Side-chain substitutions in a minibinder against a heme NO-binding protein

The target is a heme NO-binding domain-containing protein from Acidithiobacillaceae.

Target sequence: MIGLIQKLVLQMVAEIGGPEALQEVKCLTGLPEDFEFRIDTDYDNQQMREILENACKVLQINEDAALSAFAEFFLRDVQNRFPVFIAQARTSRELLIHQTTIHNMLGSGLRNAEKLKAINDKFQVIEHNNGDLEVLYRSPNQWCTLYRKLAEGVAEMYHEVITLSTIQCRKRGDQQCAFLIHWPEHDEQ

Starting minibinder, 85 residues: GIKEEILRFGRKKYKISKEEYKEFKKIYKNASGEEKEELKKLLKIYEILLNALEKLIDFAENNDDDEEIEKYFAQFIFGVGLMDQ

All structures and binding effects here are computed, not measured.

Does pairing F73L with F76L hurt or help binding? It is predicted to hurt badly, so the starting design remains the parent sequence. In the binder's third helix, Phe73 rests against the target's Ile2, Leu4 and Ile39, and Phe76 against the target's Phe85. With two leucines, the binder cannot be placed reliably. Leucine may be too small to replace these rings, though either substitution could be responsible.

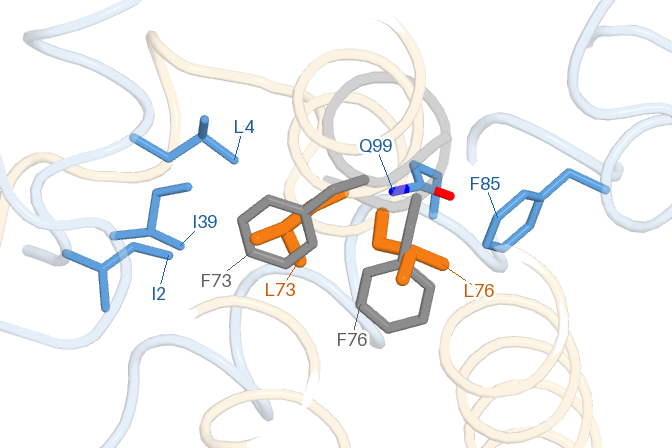
F73L and F76L near target Ile2, Leu4, Ile39 and Phe85, with old side chains in gray, new ones in orange and target residues in blue. Dashes in these pictures mark polar contacts in a single prediction; the text counts only contacts that most of the models share.

Are Y72H and A74L tolerated without loss of affinity? Yes, predicted affinity is about the same, and the parent sequence stands. On the third helix, histidine gives up Tyr72's contact with target Phe85, while leucine keeps Ala74's contact with target Phe74 and also reaches Leu4. A small loss and a small gain may cancel.

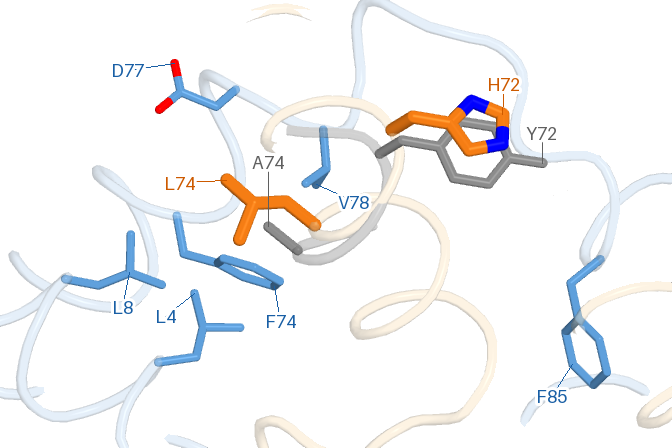
Y72H and A74L with target Leu4, Phe74, Val78 and Phe85.

Is binding gained or reduced with F73M and V80H? Predicted binding is sharply reduced, and neither is kept. At the end of the third helix, Val80 lies against target Ile102 and Leu106 and shares a backbone hydrogen bond with His103. The variant has no dependable pose. A bulky, polar histidine may fit poorly there, and this is also another poor result without the binder's Phe73.

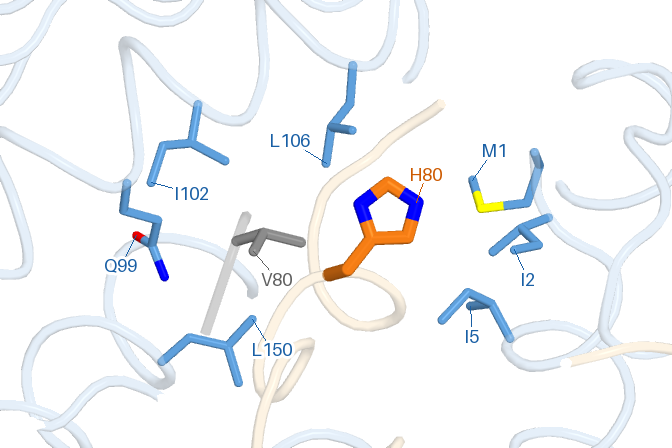
V80H laid onto the parent's pose, near target Gln99, Ile102 and Leu106.

Do K13R and F24R sacrifice binding strength? Yes, the computed loss is large, and both are dropped. In the first helix, Arg13 keeps the lysine's hydrogen bond to the backbone of target Leu106 and adds contact with Leu110. Arg24, however, finds no steady partner where Phe24 meets target Asn112 and Leu116. The missing ring is the likelier cause, although it is not tested alone.

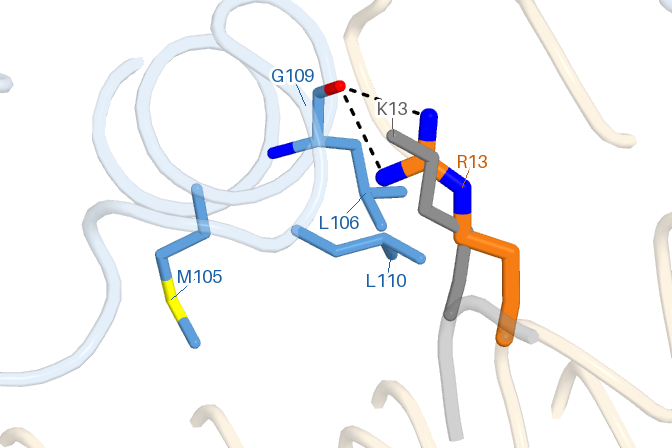
K13R beside target Met105, Leu106, Gly109 and Leu110.

What is E5Q likely to do to binding? Likely enhance it, and Gln5 joins the parent sequence. In the first helix, both glutamate and glutamine nestle against target Arg38, Ile39 and Asp40 and hydrogen-bond to the Ile39 backbone. Glutamate also puts a negative charge beside that of Asp40. Glutamine has nearly the same shape but is neutral, so it probably relieves the repulsion while keeping the fit.

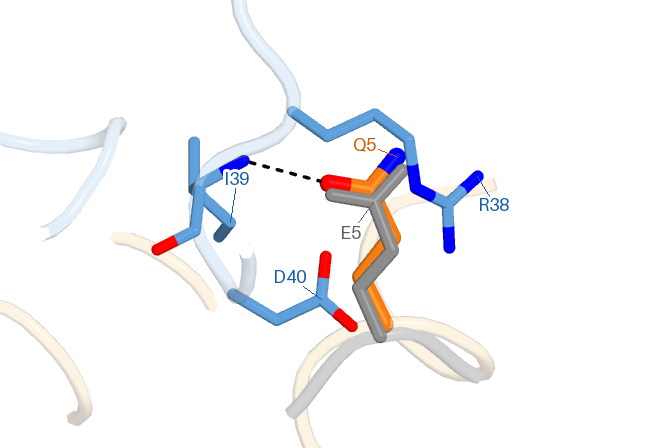
E5Q beside target Arg38, Ile39 and Asp40.

Do I45E and Q75A hurt or help? Neither, by the prediction, and the parent sequence stays. In the second helix, Ile45 touches target His98, Thr101, Ile102 and Met105; glutamate loses Ile102 but hydrogen-bonds to His98, perhaps in compensation. In the third helix, Ala75 keeps the glutamine's contacts with target Val78 and Arg81 and trades Pro83 for Phe82 and Phe85.

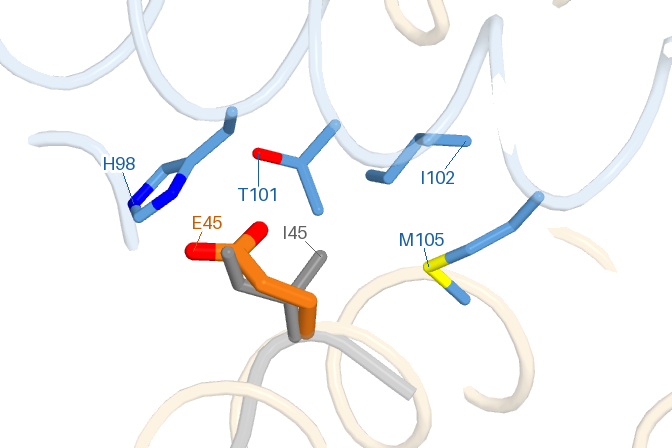
I45E among target His98, Thr101, Ile102 and Met105.

Can the binder take L49V and G81S without losing affinity? No, modelled affinity falls steeply, and the pair is set aside. Shortening Leu49 in the second helix exchanges its contact with target Leu106 for Met105. In the binder's tail loop, the backbone hydrogen bond of residue 81 moves from target His103 to Gln99. The whole pose shifts, and binder Glu20 loses its salt bridge to target Lys115. Leucine's reach, glycine's flexibility or both may help seat the binder.

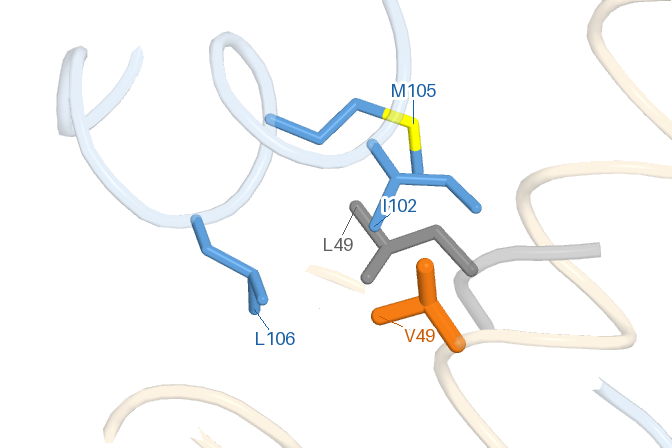
L49V with target Ile102, Met105 and Leu106.

Is binding gained or reduced with E68D? Neither: predicted binding holds level, and Glu68 stays. Both acids at this third-helix position form a salt bridge with target Arg81, whose long, flexible side chain can presumably accommodate a shorter partner.

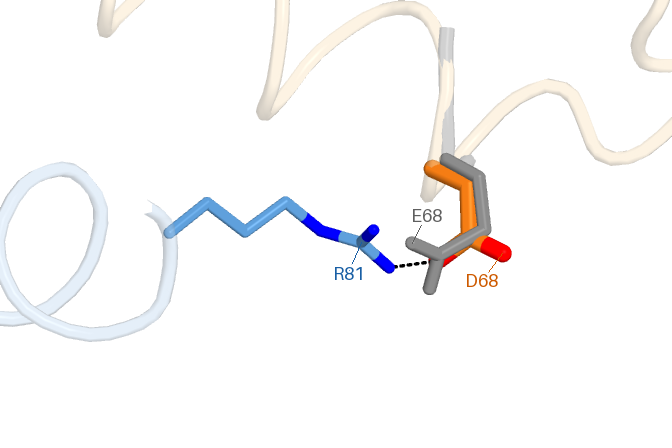
E68D opposite target Arg81.

Do E20D and D84K cost binding strength? Yes, a great deal in the prediction, so neither is kept. Asp20 preserves the first helix's salt bridge to target Lys115. In the tail, Asp84 hydrogen-bonds to target His103, Tyr137, Ser139 and Asn141, whereas lysine only touches Gly107. Binder Phe78 and Met83 lose some hydrophobic contacts too. The disturbed tail points toward the charge reversal, without proving it responsible.

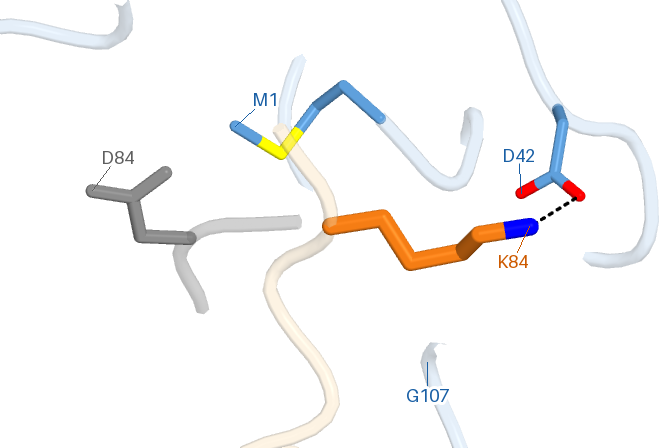
D84K near target Met1, Asp42 and Gly107, with the old binder laid onto the new pose.

What are I6V and V80S likely to do to binding? Likely strengthen it, and both enter the parent sequence. In the first helix, Val6 only grazes target Ile39, which isoleucine contacts more fully. Binder residue 80 leaves target Ile102 and Leu106 for Phe85 and makes a backbone hydrogen bond with His103, while binder Phe76 now reaches target Leu106. A smaller residue may let the helix end settle better, but the two substitutions share the credit.

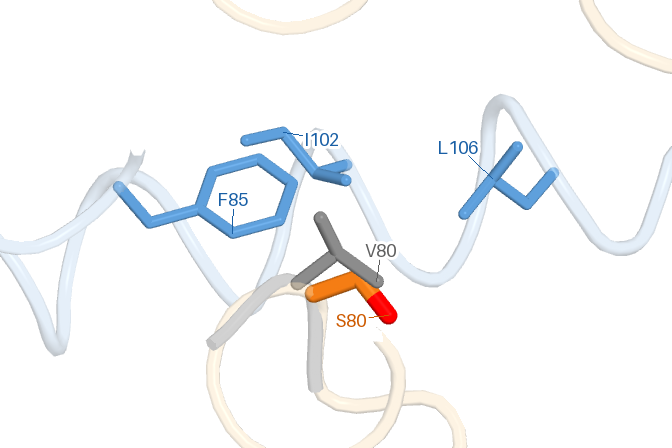
V80S with target Phe85, Ile102 and Leu106.

Does I16Y hurt or help binding? It is expected to do neither, and Ile16 stays. Neither side chain at this first-helix position makes lasting contact with the target, so the added ring probably has little to act on.

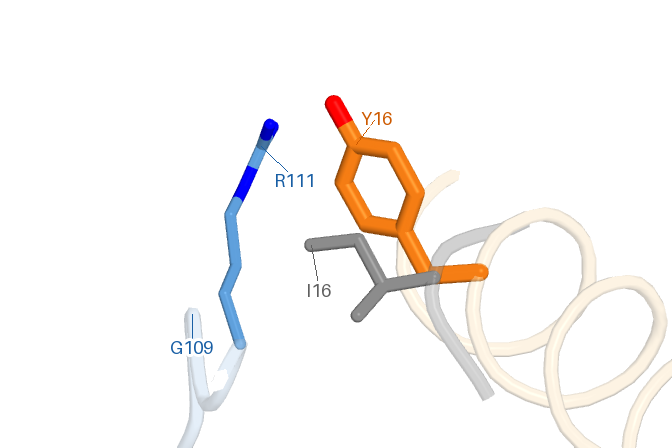
I16Y with target Gly109 and Arg111.

Are Y46W and L82S tolerated? Yes, with computed affinity about unchanged, though they are not carried forward. On the second helix, tryptophan keeps Tyr46's contact with target Met105 and extends to Ile119. In the tail, serine merely brushes target His103 and Leu106, where Leu82 lies against Leu106. Extra packing at one site may offset less at the other.

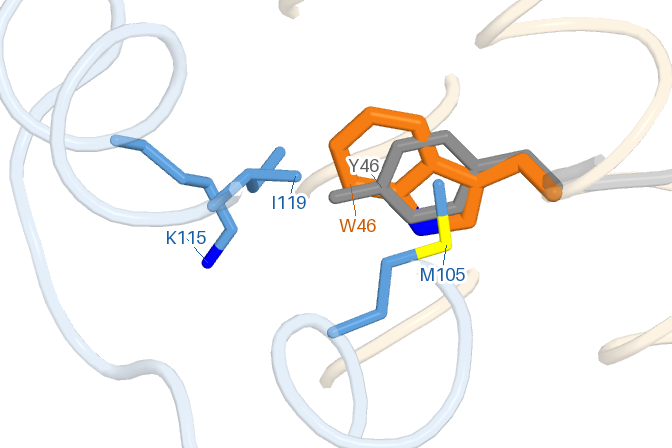
Y46W near target Met105, Lys115 and Ile119.

Does binding rise or fall with I45T and D84Y? Neither; the prediction is about even, and the parent sequence stands. Binder Thr45 keeps the isoleucine's contacts except target His98. In the tail, tyrosine leaves Asp84's partners, target Tyr137 and Asn141, to sit against Phe123, Tyr147 and Leu150 and hydrogen-bond to Gln99. Lost contacts, including that of binder Met83 with target Leu150, may balance the new ones.

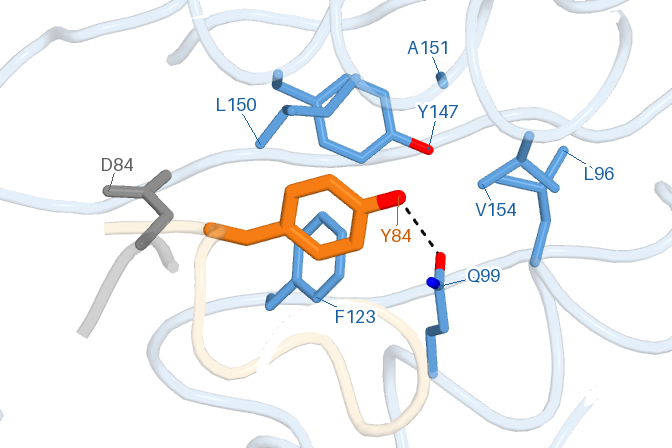
D84Y among target Gln99, Phe123, Tyr147 and Leu150.

Does combining Q75G with D84Y sacrifice binding strength? No, predicted strength improves, and both join the parent sequence. Binder Tyr84 again hydrogen-bonds to target Gln99 and lies against Phe123, Tyr147 and Leu150, a setting suited to a ring with a polar tip. Gly75 gives up most of the glutamine's contact with target Val78, while binder Lys71 and Tyr72 gain contact with target Arg81. Glycine may let the helix sit closer, or I45T may mask a benefit of tyrosine in the previous variant. Neither substitution is tested alone.

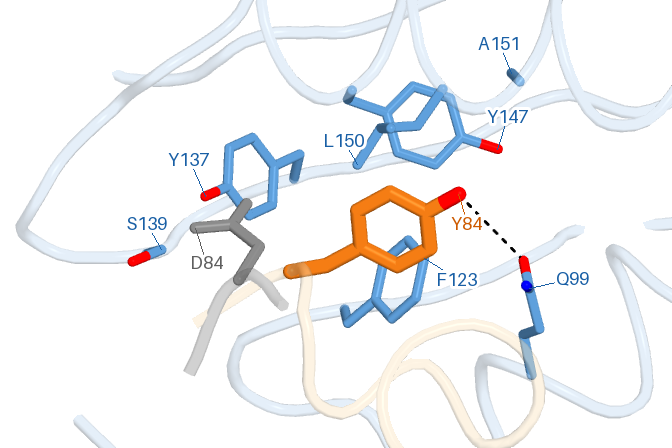
D84Y with target Gln99, Phe123, Tyr137, Tyr147 and Leu150.

What is E70D likely to do to binding? Likely nothing, so Glu70 stays. The shorter acid on the third helix no longer packs against target Leu4 and Lys7 but retains the salt bridge to Lys7, suggesting that the extra packing adds little.

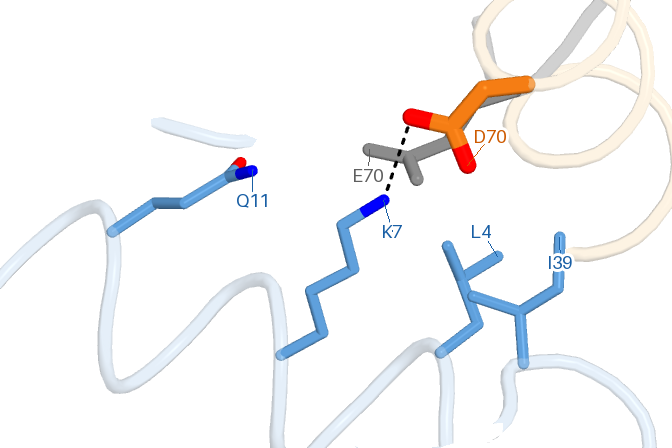
E70D near target Leu4, Lys7 and Gln11.

Do I77R and L82P hurt or help? They hurt modelled binding and are dropped. Arg77 still touches target Leu4, as the third helix's isoleucine does, but brings a charge to a hydrophobic contact. Pro82 exchanges target Leu106 for Tyr147 and a backbone hydrogen bond to His103, and binder Gln85 loses target Met1. Either the charge or proline's restriction of the tail could explain the decline.

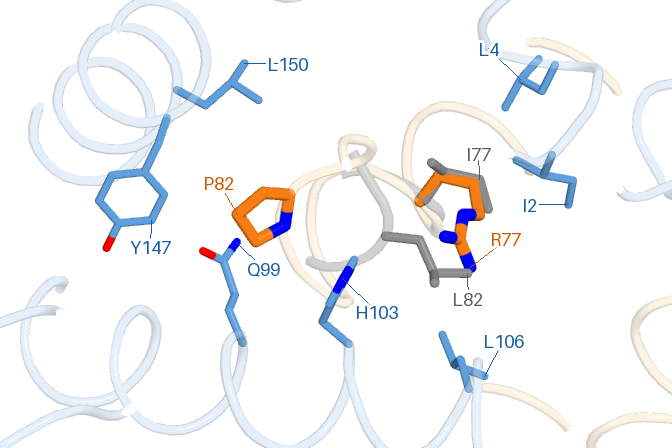
I77R and L82P near target Leu4, His103, Leu106 and Tyr147, with the old binder laid onto the new pose.

Are L42I and S80A tolerated without loss of affinity? Yes, predicted affinity hardly moves, and the parent sequence is retained. On the second helix, Ile42 only skims target Met105, which leucine contacts more closely. Ala80 reproduces the serine's contact with target Phe85 and its backbone bond to His103. Small size therefore seems more relevant there than serine's hydroxyl.

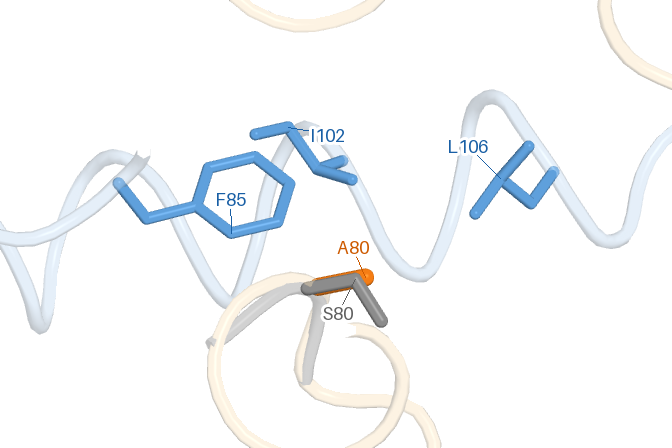
S80A beside target Phe85, Ile102 and Leu106.

Is binding gained or reduced with I45L? Neither, as computed, and Ile45 stays. Leucine keeps target His98 and Thr101 but loses Ile102 and Met105. Together with the glutamate and threonine variants, this suggests a forgiving position despite its broad contact.

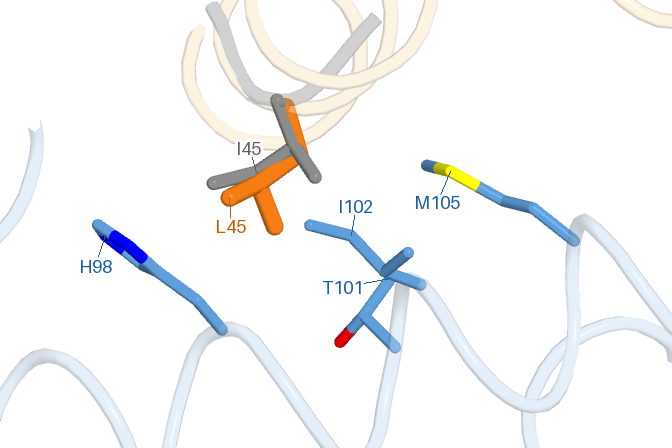
I45L among target His98, Thr101, Ile102 and Met105.

The best-ranked design of the series carries E5Q, I6V, Q75G, V80S and D84Y. It is predicted to bind far better than the start, with a confidently modelled interface.

Final sequence: GIKEQVLRFGRKKYKISKEEYKEFKKIYKNASGEEKEELKKLLKIYEILLNALEKLIDFAENNDDDEEIEKYFAGFIFGSGLMYQ

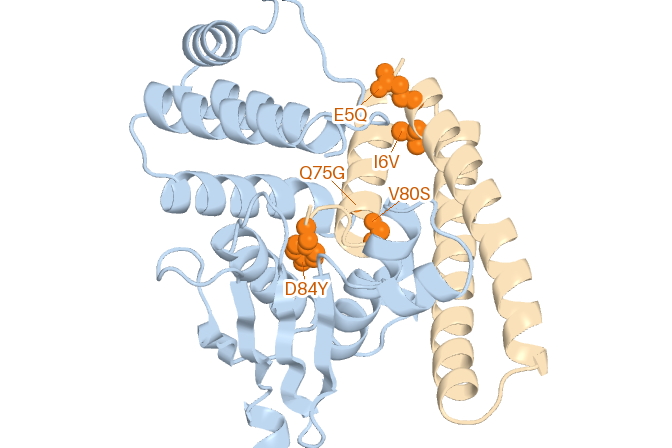
The final complex, with the target in pale blue, the binder in pale orange and side chains that differ from the start as orange spheres.

The predictions favor a binder whose third helix and tail present large hydrophobic side chains. Binder Phe73 covers target Ile2, Leu4 and Ile39, and binder Phe76 meets target Phe82, Phe85 and Leu106. Binder Phe78 and Met83, never substituted here, both reach target Phe74 and Leu150. Around them, the favored combination has glycine at binder position 75 with tyrosine at 84, and a small serine or alanine at 80.

On the other helices, the predictions favor neutral Gln5 beside target Asp40, and keeping binder Phe24 against target Leu116 and binder Leu49 against target Leu106. Either acid serves at binder positions 68 and 70, opposite target Arg81 and Lys7, while positions 16 and 45 leave room for choice. The changes to avoid are known only as pairs: F73L with F76L, F73M with V80H, K13R with F24R, L49V with G81S, E20D with D84K and, less severely, I77R with L82P. Their common features suggest caution about removing interface rings, placing positive charge at hydrophobic contacts or in the tail, and restricting the tail's backbone.